Designing a nanobody against a phage-related integrase

The target is a phage-related integrase from the Burkholderia cepacia complex.

Target sequence: MATPIVSKTARDKLPPRREPYFARVQSGLYVGFRKLAEGDGTWIARRRNEAGKQEYKALGTLPSFDDAVKATLEWSKAADAVDVRTELTH

Starting nanobody, numbered sequentially along the chain: QVQLQESGGGLVQAGGSLRLSCAASRSISGFYQFNWYRQPPGMQRELVATILSSGLKIYADSVKGRFTISRDRARNTVYLQMNSLKPEDTGVYYCNALLSSPSSDDAEEYWGQGTQVTVSS

Structure prediction before any mutation:
Amino acid sequence: MATPIVSKTARDKLPPRREPYFARVQSGLYVGFRKLAEGDGTWIARRRNEAGKQEYKALGTLPSFDDAVKATLEWSKAADAVDVRTELTH
Amino acid sequence: QVQLQESGGGLVQAGGSLRLSCAASRSISGFYQFNWYRQPPGMQRELVATILSSGLKIYADSVKGRFTISRDRARNTVYLQMNSLKPEDTGVYYCNALLSSPSSDDAEEYWGQGTQVTVSS
């Protein structure tokens, strides 16, 4: 199931594990929360680029899901611009 | 299963306003994200506005300050208020909603059929 990472209460209940818990933001774009045994956990973004490969961006210790979604969307926009430029050098 | 139906599109002069509605066939309280997308003529569908379950609203740069997404939980409806319309806002506007799936890591995704918006110069 898509995990409940939207509220802090839901994130606090998640069992710690190696892999982040992801929620979809849009097609091919996800925000993840890595639940740690100690500390506040960390956020990560995941996108599928135009070549079909998964790419990840560490977002750090943002205070909320909302901040992580914003950072994910901004990263995806910047990454798409880079992909267009570099596709011609393949 | 959820059905989304857009309405409120039409022809409007540049500088004008339109309000799009997206009526859901069941309660919208269970969705963690609602989106408006648009598809301009001959172009790919693009994200225009997002409202998260928290009420946080996020906009594409091209529409900030002109468009407002909102919701009415009692009417199971999401809105897009579009002000100061420009010819480049022309396209088919789609409502999109995301619900957590109990059986997969991916969301259940629902789309409306779209409503045409045409902005004349």

All structures and binding outcomes here are computed predictions, not measurements.

We begin with the binder's Leu56 to Val and Asp106 to Tyr. Leu56 rests against target Asp66 and Lys70, while Asp106 pairs with target Arg24 and hydrogen-bonds to target Tyr30. Should we expect binding to hold or change?

Prediction: It changes, much for the worse. No reliable binding position emerges. Losing the charge pair may matter, as may shortening Leu56.

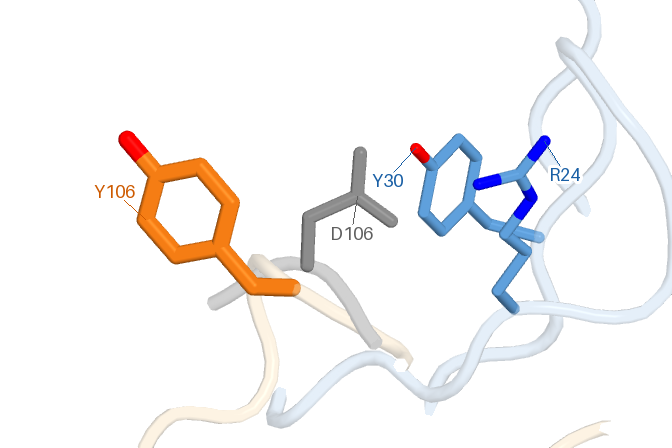
Asp106 to Tyr near target Arg24 and Tyr30, with the old side chain gray, the new orange and target residues blue. Throughout, dashed lines are the polar contacts of just the one model drawn; some don't hold up in repeat predictions, and the text doesn't count them.

Suppose we swap Ser100 to Ile and Ser101 to Ile. Both CDR3 serines brush target Ala2, and Ser101 also Met1. Would that be an upgrade?

Prediction: No, a large downgrade. The complex becomes uncertain, perhaps because branched side chains crowd the target's N-terminus.

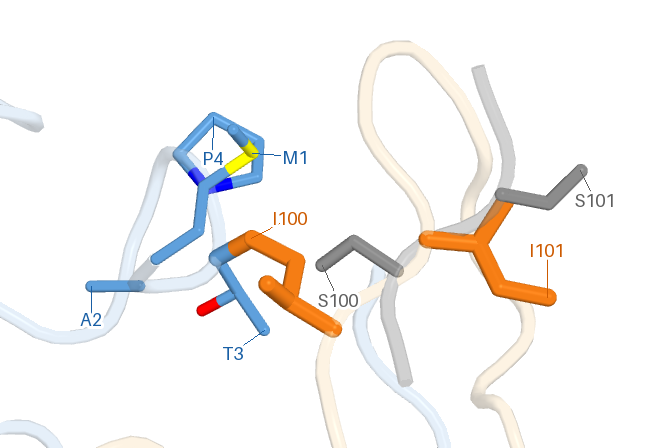
Ser100 to Ile and Ser101 to Ile, with target Met1 through Pro4.

Next come Leu99 to Glu and Asp105 to Glu. Leu99 has no lasting contact, and Asp105 grazes target Ala2 and Phe22. Gain, loss, or wash?

Prediction: Gain. Glu105 lies against target Phe22 and forms a salt bridge with Arg46, while Glu99 makes no steady contact. Glutamate's extra reach probably helps. Both changes enter the running best.

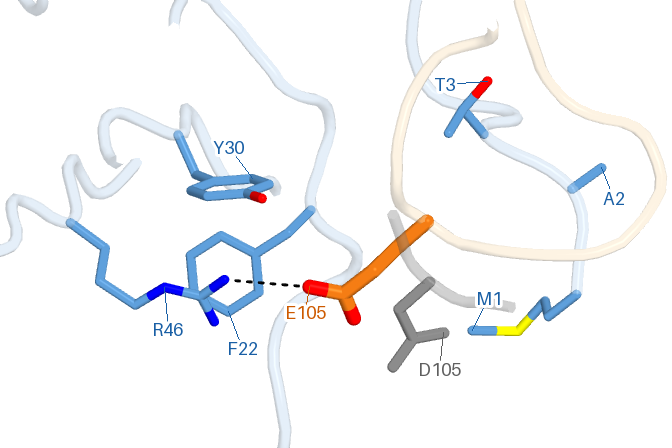
Asp105 to Glu, with target Phe22, Tyr30 and Arg46.

Now take Ser101 to Thr and Ser103 to Ala. Ser101's backbone now hydrogen-bonds to target Thr3, and Ser103 skims target Met1 and Ala2. Is this a stronger or weaker candidate?

Prediction: Weaker, it seems. Neither new residue holds onto the target, and although binder Pro102 settles against Met1, contacts with Asp66 and Lys70 slip. The loop may have shifted.

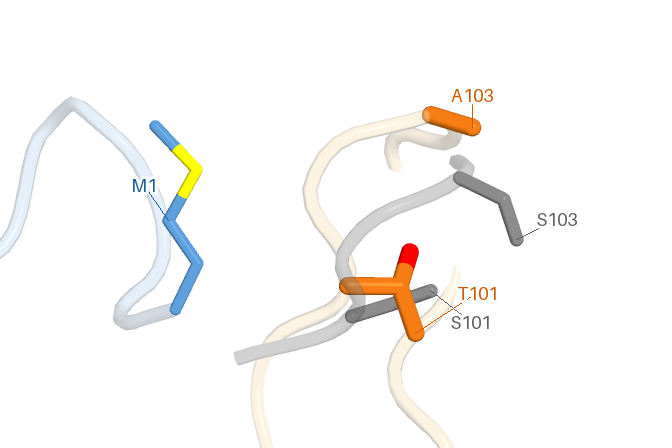
Ser101 to Thr and Ser103 to Ala, with target Met1.

Consider Leu52 to Ile and Ser100 to Gly. Leu52, in CDR2, sits against target Asp66 and Val69, and Ser100 now hydrogen-bonds to target Thr3. Does the variant gain or lose affinity?

Prediction: It loses a great deal, and its placement is unclear. Glycine lacks serine's hydroxyl, and isoleucine branches earlier than leucine; either could be responsible.

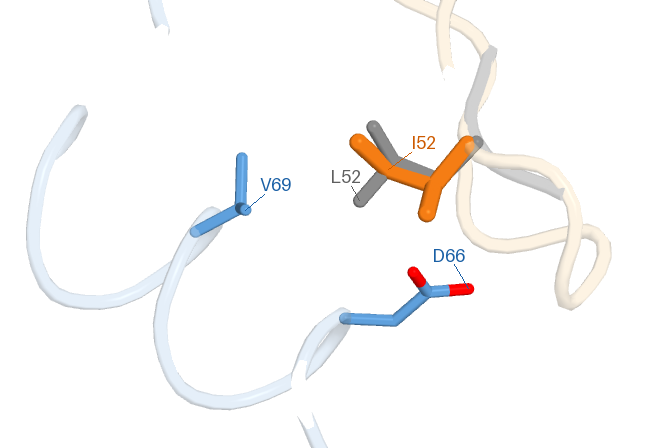
Leu52 to Ile, overlaid on the earlier pose, with target Asp66 and Val69.

Try Ser53 to Asp and Pro102 to Ala. Ser53 lightly touches target Val6 and Asp66, and Pro102 target Met1 and Ala2. Is this a poorer binder than the running best?

Prediction: Yes, far poorer, with no dependable docking. A plausible cause is repulsion between the new aspartate and target Asp66.

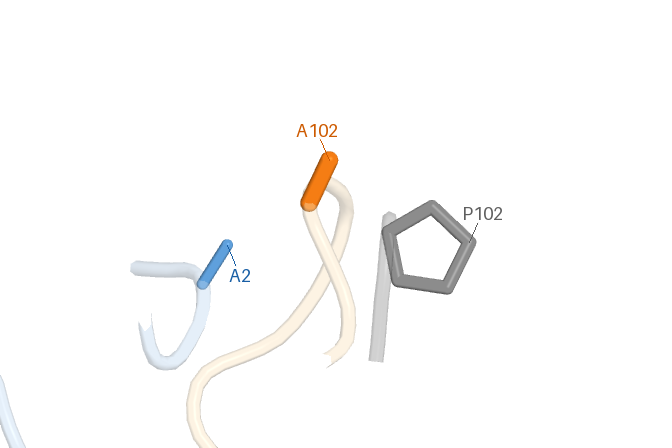
Pro102 to Ala, with target Ala2.

The next step changes Leu56 to Glu and Pro102 to Val. Leu56 leans on target Asp66 and Lys70, and Pro102 grazes the target's N-terminus. Should binding stay intact?

Prediction: It changes for the worse. Glu56 forms a salt bridge with Lys70 but leaves Asp66, Val102 only brushes Met1, and binder Glu105 comes off target Phe22. The new charge pair apparently cannot offset those losses.

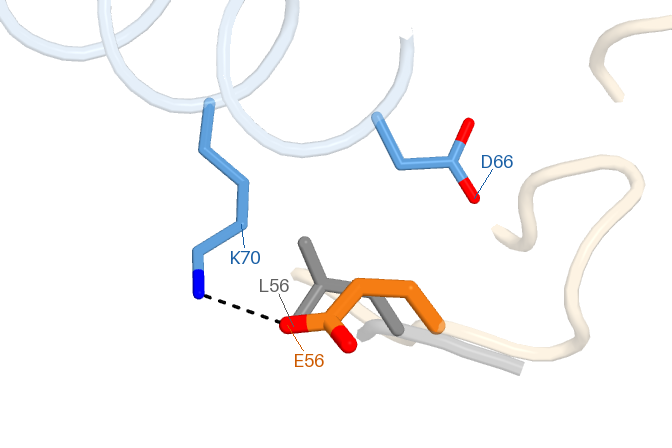
Leu56 to Glu, with target Asp66 and Lys70.

Suppose we make Glu105 to Asp and Asp106 to Asn. Glu105 engages target Phe22 and Arg46, and Asp106 hydrogen-bonds to target Tyr30. An upgrade?

Prediction: No, a steep downgrade, with no trustworthy complex. Shortening one acid and neutralizing the other probably suits this arginine-bearing patch poorly.

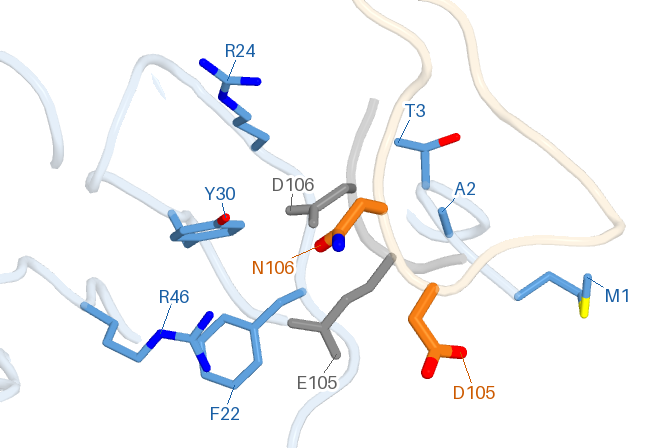
Glu105 to Asp and Asp106 to Asn, with target Phe22, Arg24, Tyr30 and Arg46.

What about Ser103 to Leu and Glu105 to Met? Ser103 skims target Met1 and Ala2, while Glu105 meets target Phe22 and Arg46. Gain, loss, or wash?

Prediction: Loss. Leu103 finds no steady partner, Met105 turns to target Pro4, and Asp106's bond to target Tyr30 goes. Position 105 seems to need charge as well as length.

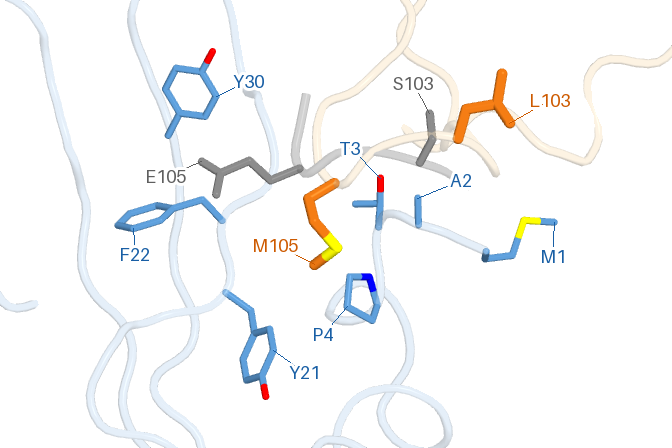
Glu105 to Met and Ser103 to Leu, with target Pro4, Phe22 and Tyr30.

Now Tyr32 to Ile and Ser100 to Arg. Tyr32, in CDR1, nestles against target Val6 and Phe65 and hydrogen-bonds to Arg24's backbone. Ser100 bonds to target Thr3. Stronger or weaker?

Prediction: Much weaker, it seems, and the binder cannot be placed reliably. Isoleucine lacks tyrosine's ring and hydroxyl, and arginine may be too long for serine's spot.

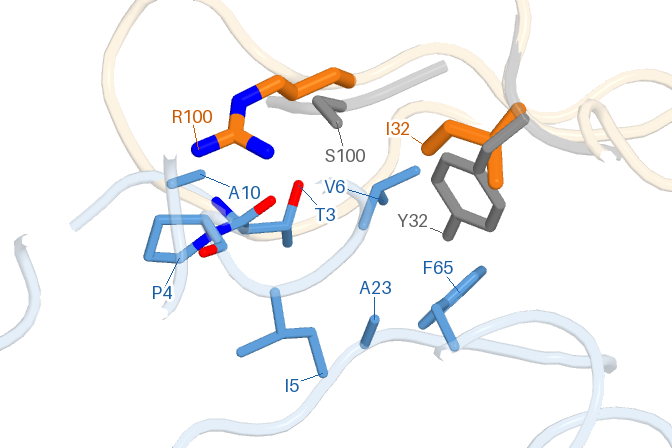
Tyr32 to Ile and Ser100 to Arg, overlaid on the earlier pose, with target Thr3, Val6 and Phe65.

Take Tyr59 to Val and Ser100 to Ala. Tyr59 has no regular contact, whereas Ser100 hydrogen-bonds to target Thr3. Is affinity gained or lost?

Prediction: It is lost. Ala100 rests on target Ala2 without bonding to Thr3, Val59 stays clear, and binder Ser54 loses its backbone bond to target Asp66. The missing hydroxyl at 100 is a likely contributor.

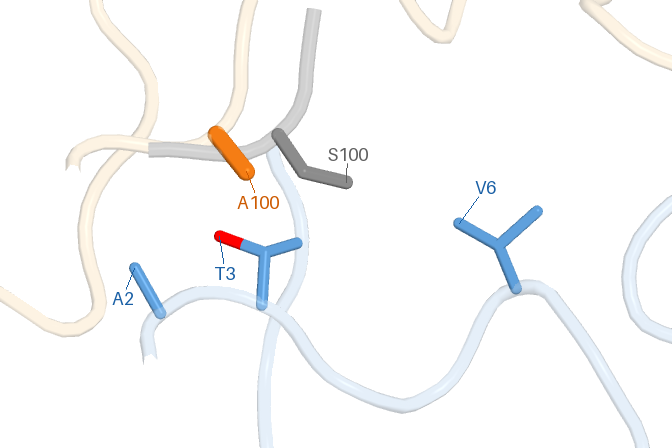
Ser100 to Ala, with target Ala2, Thr3 and Val6.

Consider Tyr32 to Trp and Leu98 to Met. Tyr32 contacts target Val6, Arg24 and Phe65, and Leu98 lies against target Val25. Is this a poorer binder?

Prediction: Yes, far poorer. No convincing arrangement appears. Both changes keep a hydrophobic character, so shape or the lost hydroxyl may be what matters.

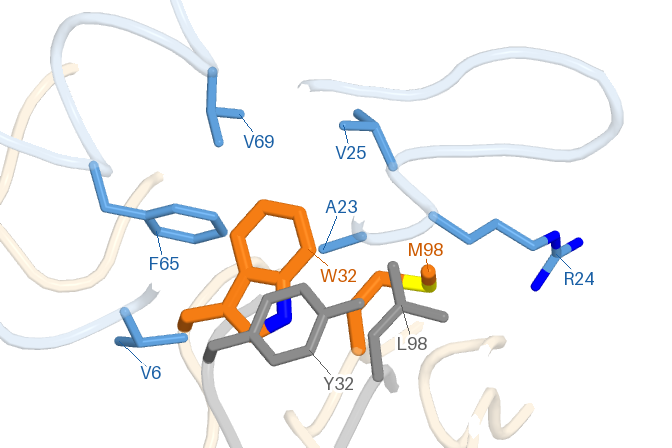
Tyr32 to Trp and Leu98 to Met, with target Val6, Arg24, Val25 and Phe65.

Next are Ser100 to Arg and Asp106 to Phe. The old residues hydrogen-bond to target Thr3 and Tyr30, respectively. Should we expect binding to change?

Prediction: Yes, much for the worse, leaving the docking unresolved. Replacing small polar partners with bulky ones probably disrupts CDR3's fit.

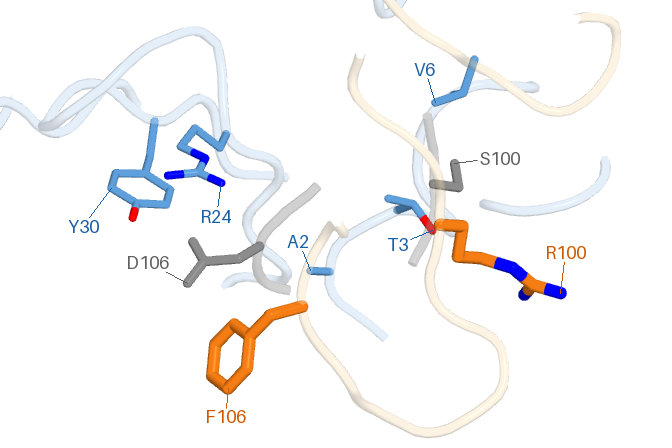
Ser100 to Arg and Asp106 to Phe, with target Thr3, Arg24 and Tyr30.

Suppose we swap Ser54 to Gly and Ser101 to Gly. Ser54 bonds to target Asp66 through side chain and backbone, and Ser101's backbone bonds to target Thr3. Would that be an upgrade?

Prediction: Yes, an upgrade. The backbones of binder Gly54, Gly55 and Leu56 now all bond to Asp66, and Gly101 pairs with target Ala2's backbone, though contacts with target Leu73 and Tyr30 lapse. Glycine's flexibility may let both loops present their backbones better. Both changes are kept.

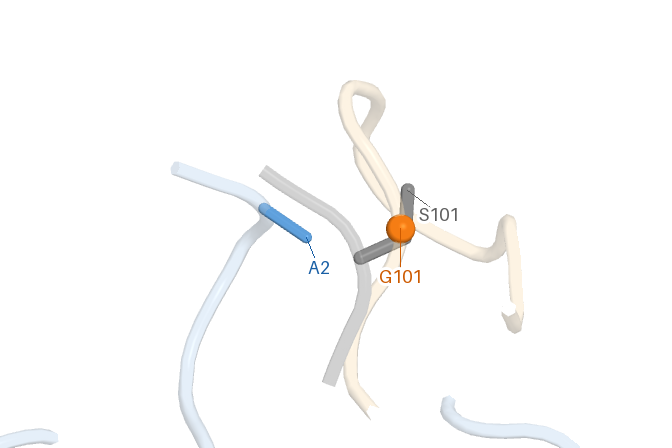
Ser101 to Gly, with target Ala2.

Now Ile58 to Tyr and Pro102 to His. Ile58 touches target Lys70, and Pro102 brushes target Met1 and Ala2. Gain, loss, or wash?

Prediction: Gain. Tyr58 lies along the target helix at Leu73 and Glu74, and His102 bonds backbone to backbone with Met1. Binder Tyr37 bonds to target Gln26, and Asp106 regains target Tyr30. The ring's broad surface may help; histidine also offers a backbone NH that proline lacks, but so did alanine and valine. Both changes join the running best.

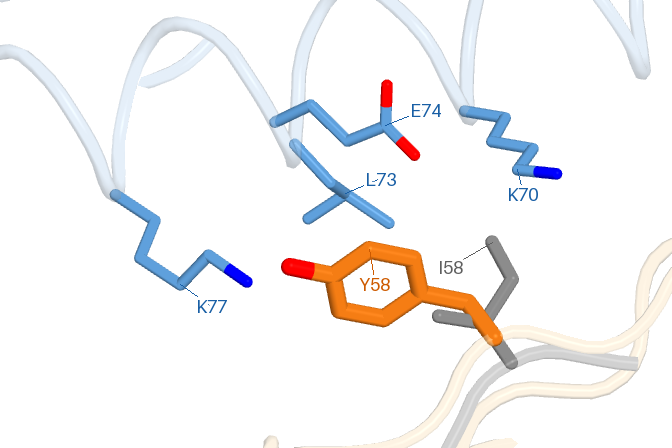
Ile58 to Tyr, with target Lys70, Leu73, Glu74 and Lys77.

Try Gly30 to Ile and Leu52 to Tyr. Gly30 has no steady contact, and Leu52 sits on target Asp66 and Val69. A stronger or weaker candidate?

Prediction: Neither; it seems equivalent. Ile30 stays off the target, while Tyr52 bonds to target Val25's backbone and reaches Val69 and Leu73. The binder shifts, gaining contacts through Tyr32 and Leu47 but losing those of Tyr37, Leu98 and Asp106. These trades apparently cancel, and the running best stands.

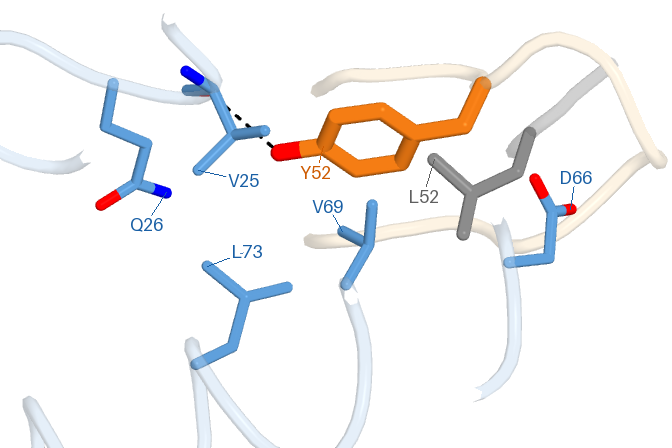
Leu52 to Tyr, with target Val25, Asp66, Val69 and Leu73.

Consider Leu52 to Phe and Leu56 to Asn. Both leucines touch target Asp66, with Leu52 also on Val69 and Leu56 on Lys70. Does affinity rise or fall?

Prediction: It falls sharply, and no credible complex forms. Since tyrosine was tolerated at 52, bulk alone is an unlikely cause; the absent hydroxyl or the polar Asn56 could be.

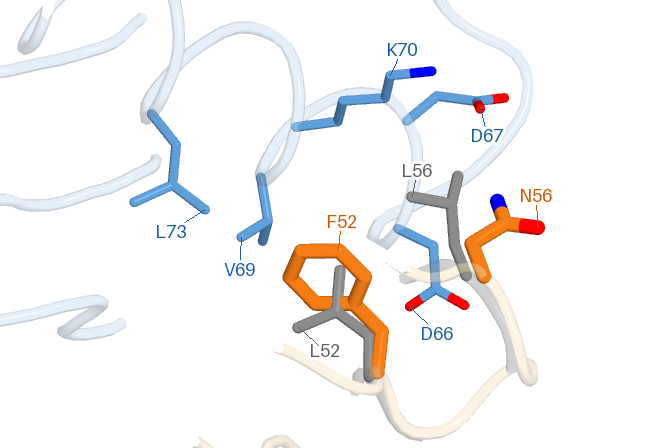
Leu52 to Phe and Leu56 to Asn, with target Asp66, Val69 and Lys70.

The best design overall carries Ser54 to Gly, Ile58 to Tyr, Leu99 to Glu, Ser101 to Gly, Pro102 to His and Asp105 to Glu. It is predicted to bind far better than the start, with moderate confidence in its interface.

Final sequence: QVQLQESGGGLVQAGGSLRLSCAASRSISGFYQFNWYRQPPGMQRELVATILSGGLKYYADSVKGRFTISRDRARNTVYLQMNSLKPEDTGVYYCNALESGHSSEDAEEYWGQGTQVTVSS

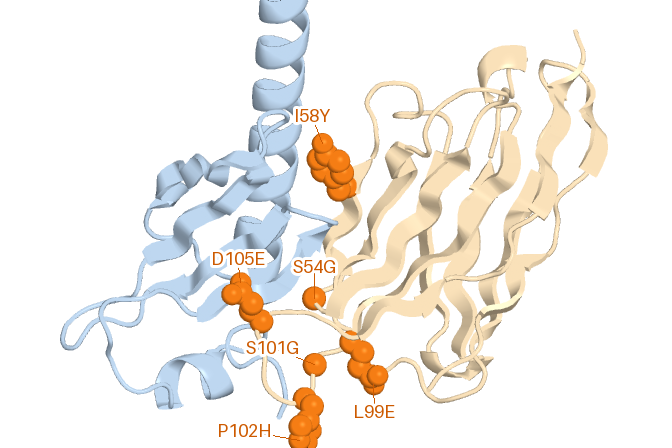
The final complex, with the target pale blue, the binder pale orange and changed side chains as orange spheres.

What does this target want? Changes came in pairs, so individual preferences are inferred. Along the target's helix, the predictions favor a glycine-rich CDR2 turn offering its backbone to Asp66, leucines at binder positions 52 and 56, tyrosine at 58, and Asp61 facing target Lys77. Tyrosine at 52 is a possible alternative.

On the target's strands, they favor binder Tyr32 and Gln33 bonding to the backbone, Tyr37 meeting Gln26, and Leu98 covering Val25. Acids suit CDR3: Glu105 for target Arg46, Asp106 for Tyr30 and Glu109 for Arg24. At the target's N-terminus, they favor binder Ser100, with Gly101 and His102 close to its backbone.

The predictions argue against replacing Tyr32, Leu56 or Ser100, branching at 101, removing the charge at 105 or 106, and placing an acid at 53, near target Asp66.